# Designing a minibinder for H/ACA ribonucleoprotein complex subunit 2

The target is H/ACA ribonucleoprotein complex subunit 2 from Hymenolepididae.

Target sequence: MSDDEVEVPSDDYITVLKGMKYSERMSLAGPIAKPLADKSLKKKIAKLIKKARTQKLVACGIKDCIKQVYKKKNEGIVVMAGDVSPIDTITHLHGICYTNGIPYCYVATRFDLGDSFASNINASCVCIRPHESYRDQYDEVVQKIKELEC

Starting minibinder: SYLELWEKVYEKLLDLHGIKNKDIIKLVKLDIKIVDKIINDDDDDDDDDDDTKELWKEARELRRKVEKTPEYQKFSNELNSGEYIDILKSVENQ

Predicted starting complex, target first:
């Protein structure tokens, strides 16, 4: 599998998503997309991503996320989109996060994840590395993810 | 190892759902091999080697071949159910 094999959403699909509330977009996530971030956590994740991007500490895409969490010190927070298709492109990253004890969650759609970049990138997943400049926000997200798994 | 673990997991998933299509089985093994190469690749080199690129091309072509079939749709639905995580838990406890 590769990032190139992830189905690119159509413009019509994106237009529909923009007209939905986040709570409505949550229903589009497949059953594998657990734990699924609520609106509050999704907003915290978006802020964290913006800060981590400034430090160049965000891996984007399936290959780079796997490299970051498996071989580069097994650290980070992995956030995946709940509407990735075909699903077999994301299943290995999910499984690696589970086996390696990496904090992970889903946001509802690729639109929700891409919106965090303030760009037109259709990201399927990201890995956020810690840094002292945003450590408190990073640790808060880790704690919220742990609370969802209960 | 990554290969050994995931081969067991996917073999159980495929067997439980009666998926015997040889192209789907080959695709599953290719994807596992690709991830294994990513994991064992040299640090600090963002470029894939030629062997990894060839595995990617083979997997892409095979996925395109099967993606519209009822058997692949069944496999995809079973992955999306999250059952493979339950199987993974079972394999890890052995």
């Amino acid at each position: 599998m590769s990032d190139d094999e992830v189905e690119v959403p159509s413009d019509d699909y994106i237009t529909v998503l923009k007209g939905m509330k986040y709570s409505e977009r949550m229903s589009l996530a497949g059953p594998i997309a657990k734990p699924l971030a609520d609106k509050s956590l999704k907003k915290k994740i978006a802020k964290l991503i913006k800060k981590a991007r400034t430090q160049k500490l965000v891996a984007c895409g399936i290959k780079d996320c796997i490299k970051q969490v498996y071989k580069k010190k097994n650290e980070g927070i992995v956030v995946m989109a709940g509407d990735v298709s075909p699903i077999d492109t994301i299943t290995h990253l999910h499984g690696i996060c589970y086996t390696n004890g990496i904090p992970y969650c889903y946001v509802a759609t690729r639109f929700d994840l891409g919106d965090s970049f303030a760009s037109n990138i259709n990201a399927s997943c990201v890995c956020i590395r810690p840094h002292e400049s945003y450590r408190d926000q990073y640790d808060e997200v880790v704690q919220k993810i742990k609370e969802l798994e209960c | 190892s990554y290969l050994e673990l995931w081969e067991k997991v996917y073999e159980k998933l495929l067997d439980l759902h009666g998926i015997k299509n040889k192209d789907i089985i080959k695709l599953v093994k290719l994807d596992i091999k690709i991830v294994d190469k990513i994991i064992n690749d040299d640090d600090d080199d963002d470029d894939d080697d030629d062997d990894t690129k060839e595995l990617w091309k083979e997997a892409r072509e095979l996925r395109r071949k099967v993606e519209k079939t009822p058997e692949y749709q069944k496999f995809s639905n079973e992955l999306n159910s999250g059952e493979y995580i339950d199987i993974l838990k079972s394999v890890e406890n052995q």

Nothing here is measured in a laboratory: the structures are computed, and each effect is judged by how the predicted interface scores.

## Helix 3 and the acidic loop

Problem: What does W56F, in the binder's helix 3, do to the starting design?

Solution: It is predicted to improve binding. Trp56 lies against the target's Ser2 and Lys63, whereas Phe56 keeps only Ser2, and the binder's Asp44 gains a salt bridge to target Lys71. The smaller ring may let the neighbouring loop settle more comfortably. W56F is carried forward in the best design so far.

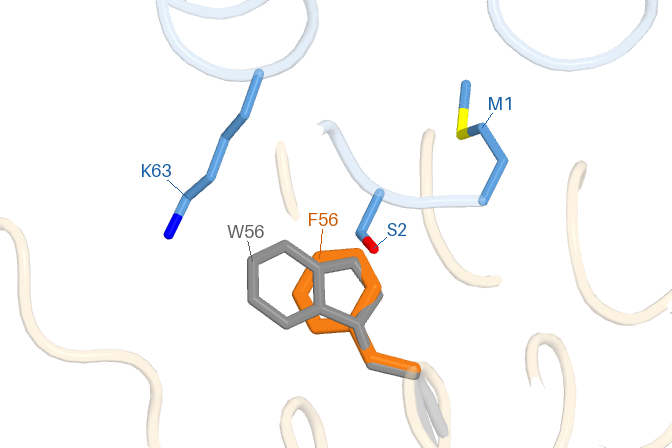
W56F beside target Met1, Ser2 and Lys63, with the old side chain gray, the new one orange and the target's residues blue. Only one of the repeated predictions is pictured each time, with dashes for its possible hydrogen bonds; the text follows the consensus of the predictions, so the two can differ.

Problem: How does D42I, a hydrophobic substitution in the binder's aspartate-rich loop, compare?

Solution: Computed binding stays about level. Asp42 only grazes target Lys71, while Ile42 rests against both Tyr70 and Lys71. However, the binder's Asp41 and Asp44 lose their hydrogen bond and salt bridge to Lys71, so gains and losses may cancel. The substitution is not kept.

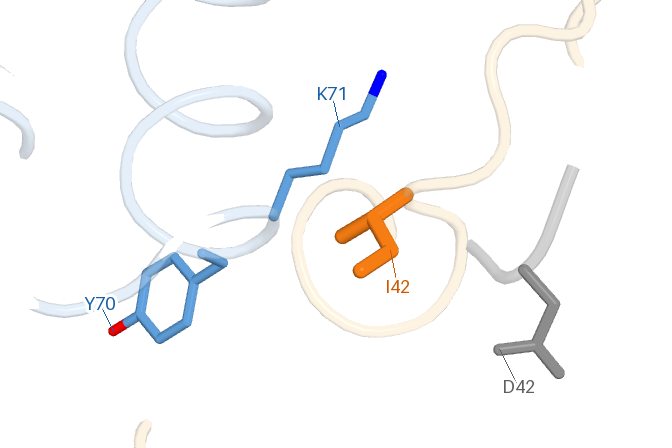
D42I with target Tyr70 and Lys71, the old binder laid onto the new pose.

Problem: Further along that loop, what follows from D49E?

Solution: Predicted affinity falls, and the substitution is dropped. Neither side chain holds a steady contact with the target. The binder's Asp48 loses its salt bridge to target Lys63, while Asn80 gains contact with target Pro31. Any effect appears to be indirect, perhaps through the shape of the loop.

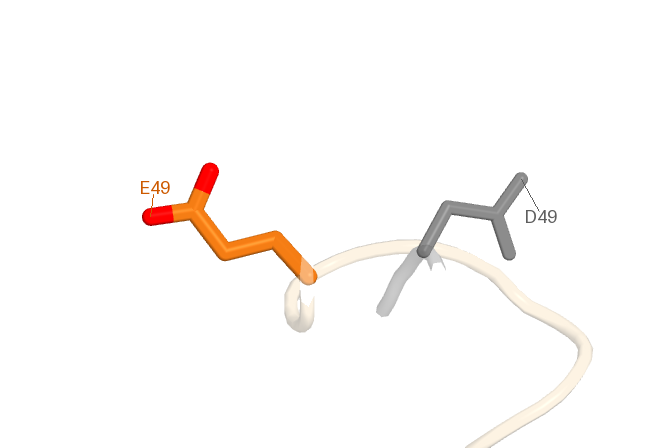
D49E, the old binder laid onto the new pose, with no target residue close enough to draw.

Problem: What about D42E, which lengthens the loop side chain but keeps its charge?

Solution: It is predicted to be tolerated, with no clear gain. Glu42, like Asp42, only brushes target Lys71. With isoleucine also neutral, this position seems undemanding, and it remains aspartate.

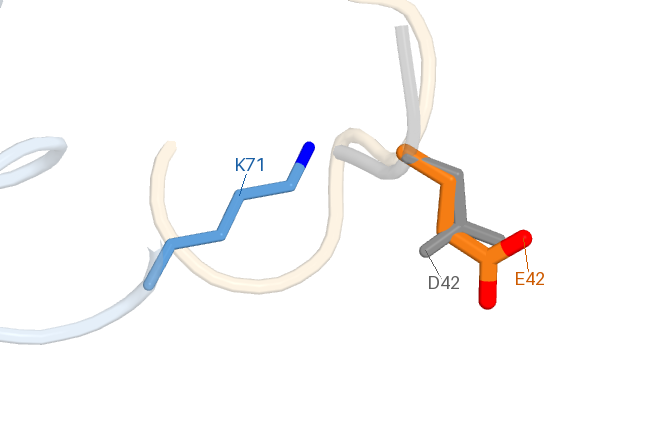
D42E beside target Lys71.

## The helices facing the target's Met1, Ile32 and Asp88

Problem: The binder's Asp31, in helix 2, sits near the like charge of target Asp88. How does D31N fare?

Solution: It scores below the best design so far and is set aside. Asn31 still touches target Met1 and now hydrogen-bonds to Asp88, but the hydrogen bond to the Met1 backbone disappears. The carboxylate's attraction to the target's amino terminus may outweigh the nearby repulsion.

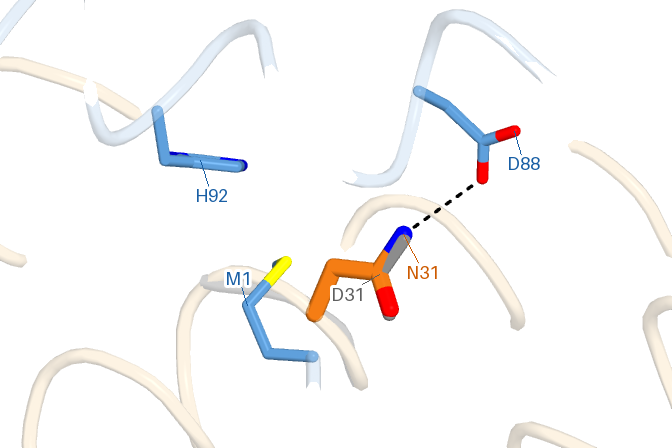
D31N among target Met1, Asp88 and His92.

Problem: What happens when F56T and R63Y in helix 3 are combined with L79I in the loop before helix 5?

Solution: Computed binding goes down sharply. The binder's Arg63 forms salt bridges with target Glu5 and Asp88, whereas Tyr63 merely leans on Pro86. Thr56 scarcely reaches target Ser2, and Ile79 keeps Asp88 and Thr91 but loses Ile87. Removing a positive charge from an acidic patch is a plausible cause, though the substitutions cannot be separated. None is kept.

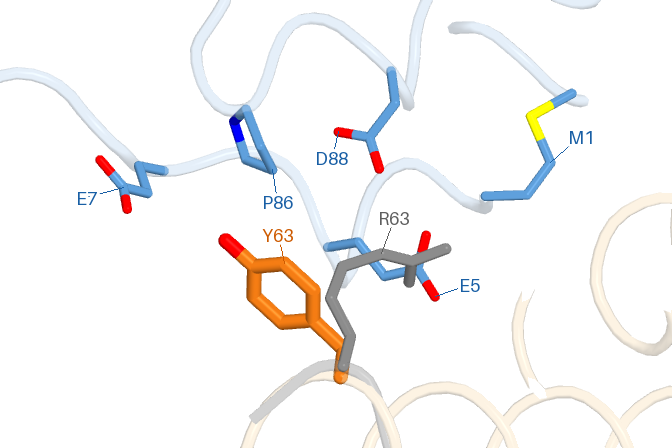
R63Y with target Met1, Glu5, Glu7, Pro86 and Asp88.

Problem: How does a design with A59G in helix 3, plus G82V and Y84F in helix 5, compare?

Solution: The set is predicted to impair binding and is discarded. Phe84 still covers target Ile32 and Thr91 but lacks the hydroxyl that bonds to the Thr91 backbone. Val82 gains contact with target Lys34, while position 59 remains marginal. The binder's Asp44 also loses its salt bridge. The missing hydroxyl could contribute, as could glycine loosening helix 3.

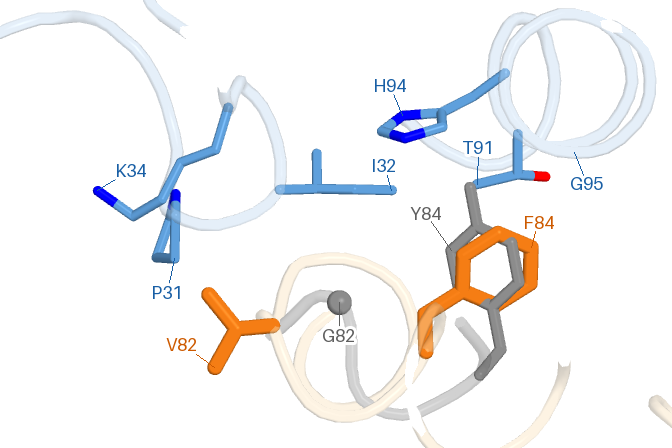
Y84F and G82V near target Pro31, Ile32, Lys34, Thr91, His94 and Gly95.

Problem: What is the effect of I38Q in helix 2 together with Y72M and S76D in helix 4?

Solution: Predicted affinity falls steeply, so none is retained. Ile38 nestles against target Lys63, Ile66 and Lys67, but Gln38 turns to Met1 instead. Met72 loses the tyrosine's hydrogen bond to target Asp88. Replacing Ser76, which skims target Ile87, with aspartate puts a negative charge near Asp88. Each change could plausibly cost something.

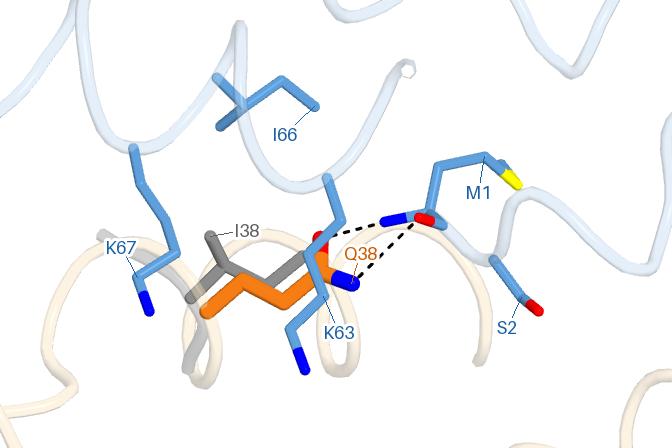
I38Q with target Met1, Ser2, Lys63, Ile66 and Lys67.

Problem: What do the bulkier side chains of I38W, D41W and G82M bring to helix 2, the acidic loop and helix 5?

Solution: Together they score below the best design so far and are left behind. Trp38 keeps target Lys63 and Ile66, gives up Lys67 and adds Met1 and Ser2. Trp41 preserves the backbone hydrogen bond to target Lys71, and Met82 reaches target Ile32 and His94. The binder's Arg63 packs less against target Asp88, but the contacts offer no clear explanation.

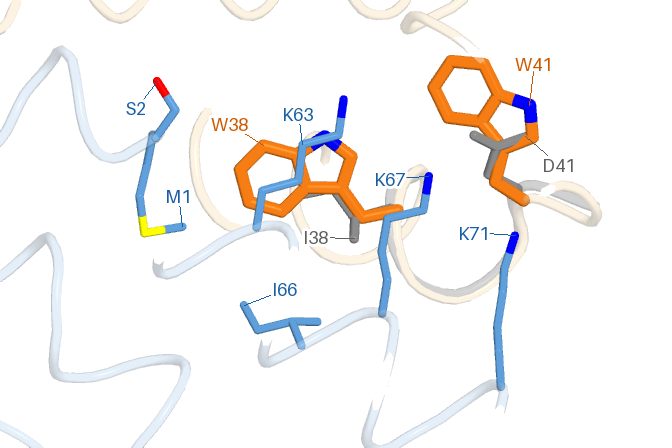
I38W and D41W with target Met1, Ser2, Lys63, Ile66, Lys67 and Lys71.

## Position 80 and helices 1 and 2

Problem: The binder's Asn80, in the loop before helix 5, makes a backbone-to-backbone hydrogen bond with target Ile32. What does N80L do?

Solution: It is predicted to be very damaging and is rejected. The backbone bond survives, but the binder's Leu79 loses contact with target Asp88, and Asp44 loses its salt bridge to target Lys71. These changes hardly explain so large a drop; the loop may prefer a small polar side chain.

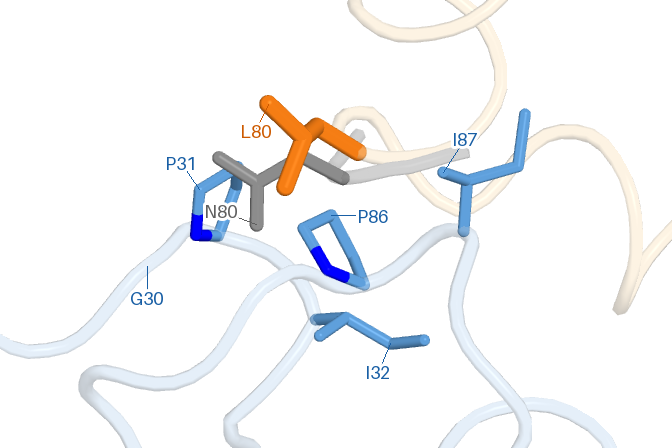
N80L near target Gly30, Pro31, Ile32, Pro86 and Ile87.

Problem: How does N80T fare alongside L3V in helix 1 and I32L in helix 2?

Solution: Computed binding goes up, and the binder shifts on the target. Leu32 now packs against target His92, which the binder's Ile32 only grazes. Thr80 gives up the backbone bond and lightly touches target Pro31 and Ile32, while position 3 has no steady contact before or after.

The binder's Tyr10 leaves target Thr91 and His92 to hydrogen-bond with the Pro86 backbone. Its Tyr2 gains target Tyr70, its Leu27 gains Ile87, and its Asp31 no longer clashes in charge with Asp88. The new pose may be the real benefit, and no single substitution can take the credit. All three join W56F in the best design so far.

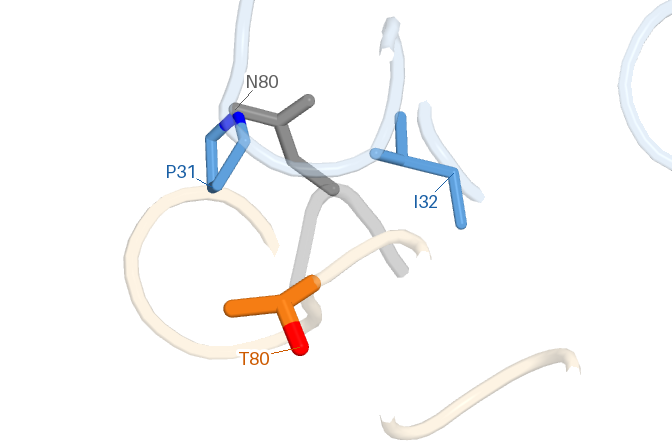
N80T with target Pro31 and Ile32, the old binder laid onto the new pose.

Problem: What does Y2V do at the start of helix 1?

Solution: Predicted affinity drops a long way. Tyr2 spans target Tyr70, His92 and Ile96 and hydrogen-bonds to His92, whereas Val2 reaches only Tyr70. The binder's Val35 also loses target Ile66 and Thr89. This site appears to need the reach of the ring, and perhaps its hydroxyl, so tyrosine stays.

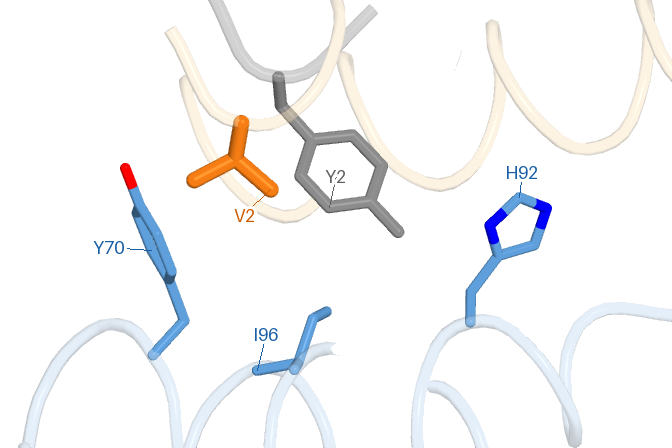
Y2V among target Tyr70, His92 and Ile96.

Problem: The binder's Ile24, in helix 2, only just meets target Ile87. What follows from I24V?

Solution: The design scores far below the best design so far and is dropped. Val24 has no steady target contact, and the binder's Leu27 and Val28 lose Ile87 too. Its Tyr10 returns from target Pro86 to His92, and Asp31 again approaches the charge of Asp88. One methyl group may help support the shifted pose.

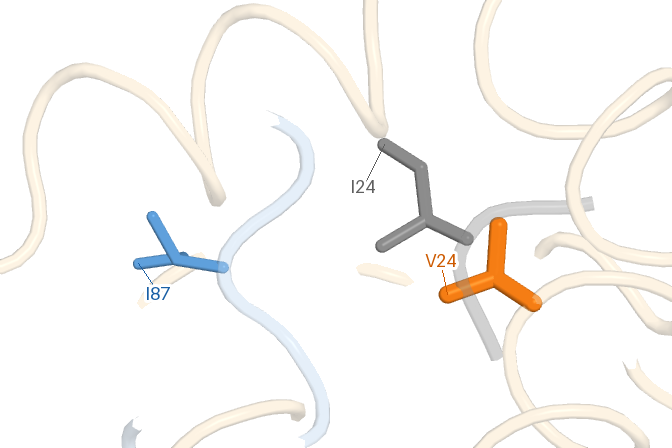
I24V beside target Ile87.

## The acidic loop, position 56 and helix 5

Problem: With the binder in its shifted pose, what does D49E do?

Solution: This time computed binding is essentially unchanged. Asp49 has no steady target contact, and Glu49 only skims target Lys63. The substitution is not adopted, but it shows that the same change can score differently in another background.

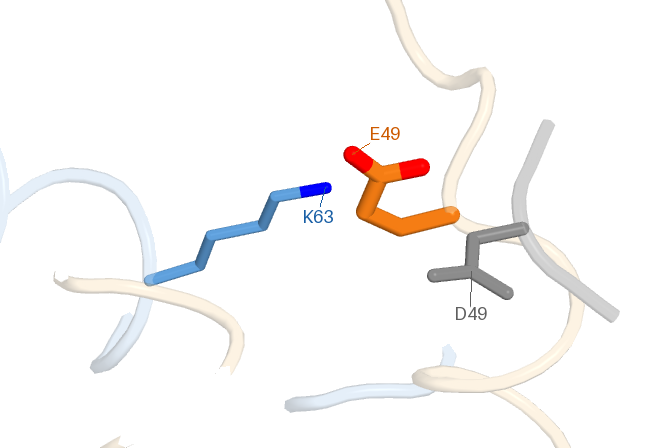
D49E near target Lys63.

Problem: How does F56Y, adding a hydroxyl to the ring in helix 3, compare?

Solution: It is predicted to impair binding, so phenylalanine stays. Phe56 now rests on target Asp4 and Ile62, while Tyr56 touches Glu5 instead. The binder's Tyr10 and Tyr72 lose their hydrogen bonds to the backbone of target Pro86 and Ile87, respectively. The hydroxyl may fit poorly beside nonpolar Ile62, displacing the ring.

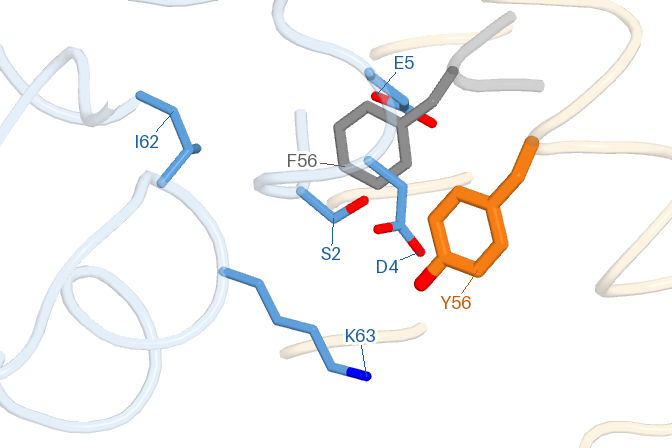
F56Y with target Ser2, Asp4, Glu5, Ile62 and Lys63.

Problem: What is the effect of I85V in the binder's helix 5?

Solution: Computed binding goes down markedly, and the substitution is discarded. Ile85 leans on target Tyr98, while Val85 makes no steady contact. Far away, the binder's Tyr10 loses its bond to target Pro86, and Val35 loses Ile66 and Thr89. Shortening this side chain seems to unsettle the wider interface.

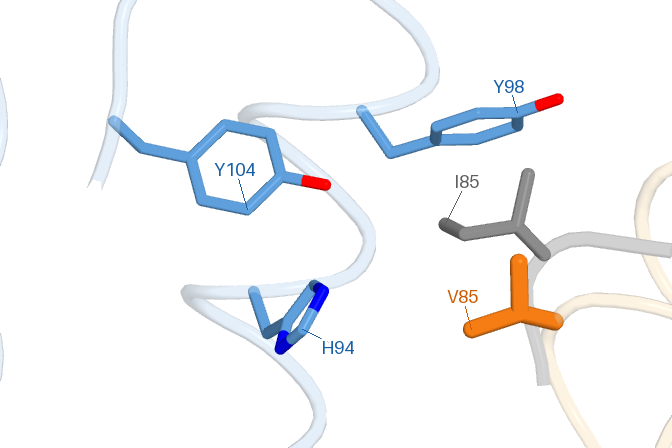
I85V near target His94, Tyr98 and Tyr104.

Problem: And what of I85L at the same position?

Solution: Predicted affinity holds roughly steady. Leu85 meets target Tyr98 as isoleucine does. Set beside valine, this suggests that size matters more here than branching. With no clear gain, Ile85 remains.

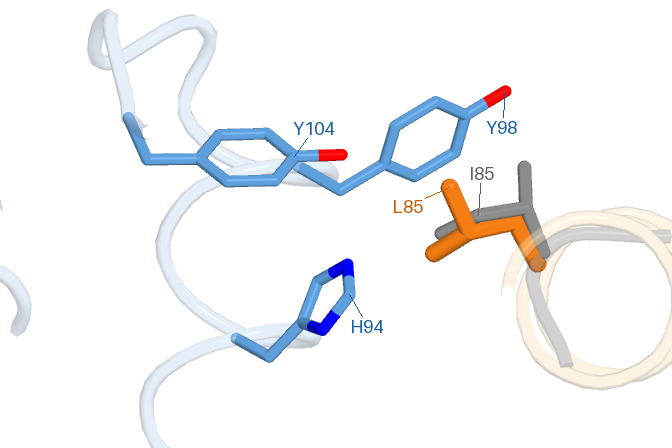
I85L near target His94, Tyr98 and Tyr104.

Problem: What happens with L32A, F56Y and F75V together, in helices 2, 3 and 4?

Solution: The combination is predicted to be damaging and is not kept. Ala32 scarcely reaches target His92, and Tyr56 holds no steady contact in place of Asp4 and Ile62. Phe75 covers target Pro86 and Ile87, but Val75 only brushes Ile87. Since F56Y alone lowers computed binding, the cost of the other two is uncertain.

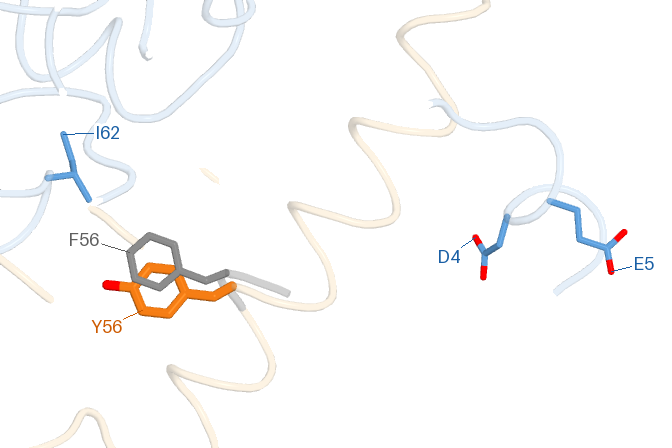
F56Y with target Asp4, Glu5 and Ile62.

## What the target wants from a binder

The best design overall carries L3V, I32L, W56F and N80T. It scores far above the starting design, and its interface is predicted with confidence.

Final sequence: SYVELWEKVYEKLLDLHGIKNKDIIKLVKLDLKIVDKIINDDDDDDDDDDDTKELFKEARELRRKVEKTPEYQKFSNELTSGEYIDILKSVENQ

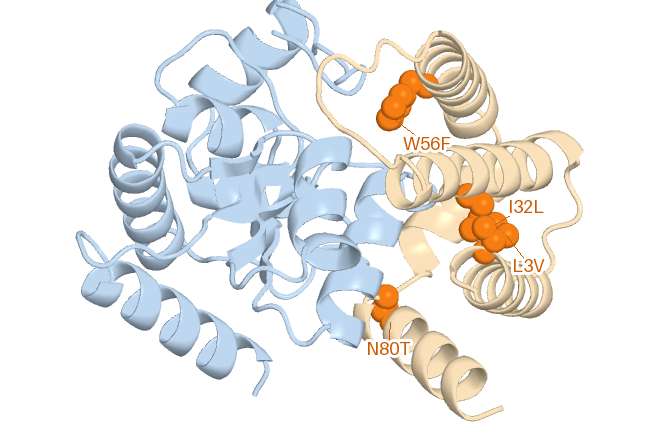
The final complex, with the target pale blue, the binder pale orange and side chains that differ from the start as orange spheres.

The predictions favor hydrophobic and aromatic cover across the target's helices. The binder's Tyr2, Trp6, Leu32 and Val35 surround target His92, while Ile38 and Ile39 cover Ile66 and Tyr70. Binder position 85 needs isoleucine or leucine to reach Tyr98, and at position 56 phenylalanine scores above both tryptophan and tyrosine.

The target's loop from Ser85 to Asp88 appears to want nonpolar contact on Pro86 and Ile87, supplied by the binder's Ile24, Leu27, Val28 and Phe75. It also takes hydrogen bonds from Tyr10 and Tyr72 and a salt bridge from Arg63. Nearby, the binder's Tyr84 bonds to the target's Thr91 backbone, and the acidic loop's Asp41 pairs with target Lys63 and Lys67. Several of these roles rest on modelled contacts or combined substitutions rather than isolated tests.

The predictions argue against shortening binder positions 2, 24 or 85 to valine, placing leucine at 80 or, in the earlier pose, neutralizing Asp31. Added bulk and lightly touching loop positions offer no evident gain, while even a lost methyl group at the edge of the interface can cost a great deal of predicted affinity.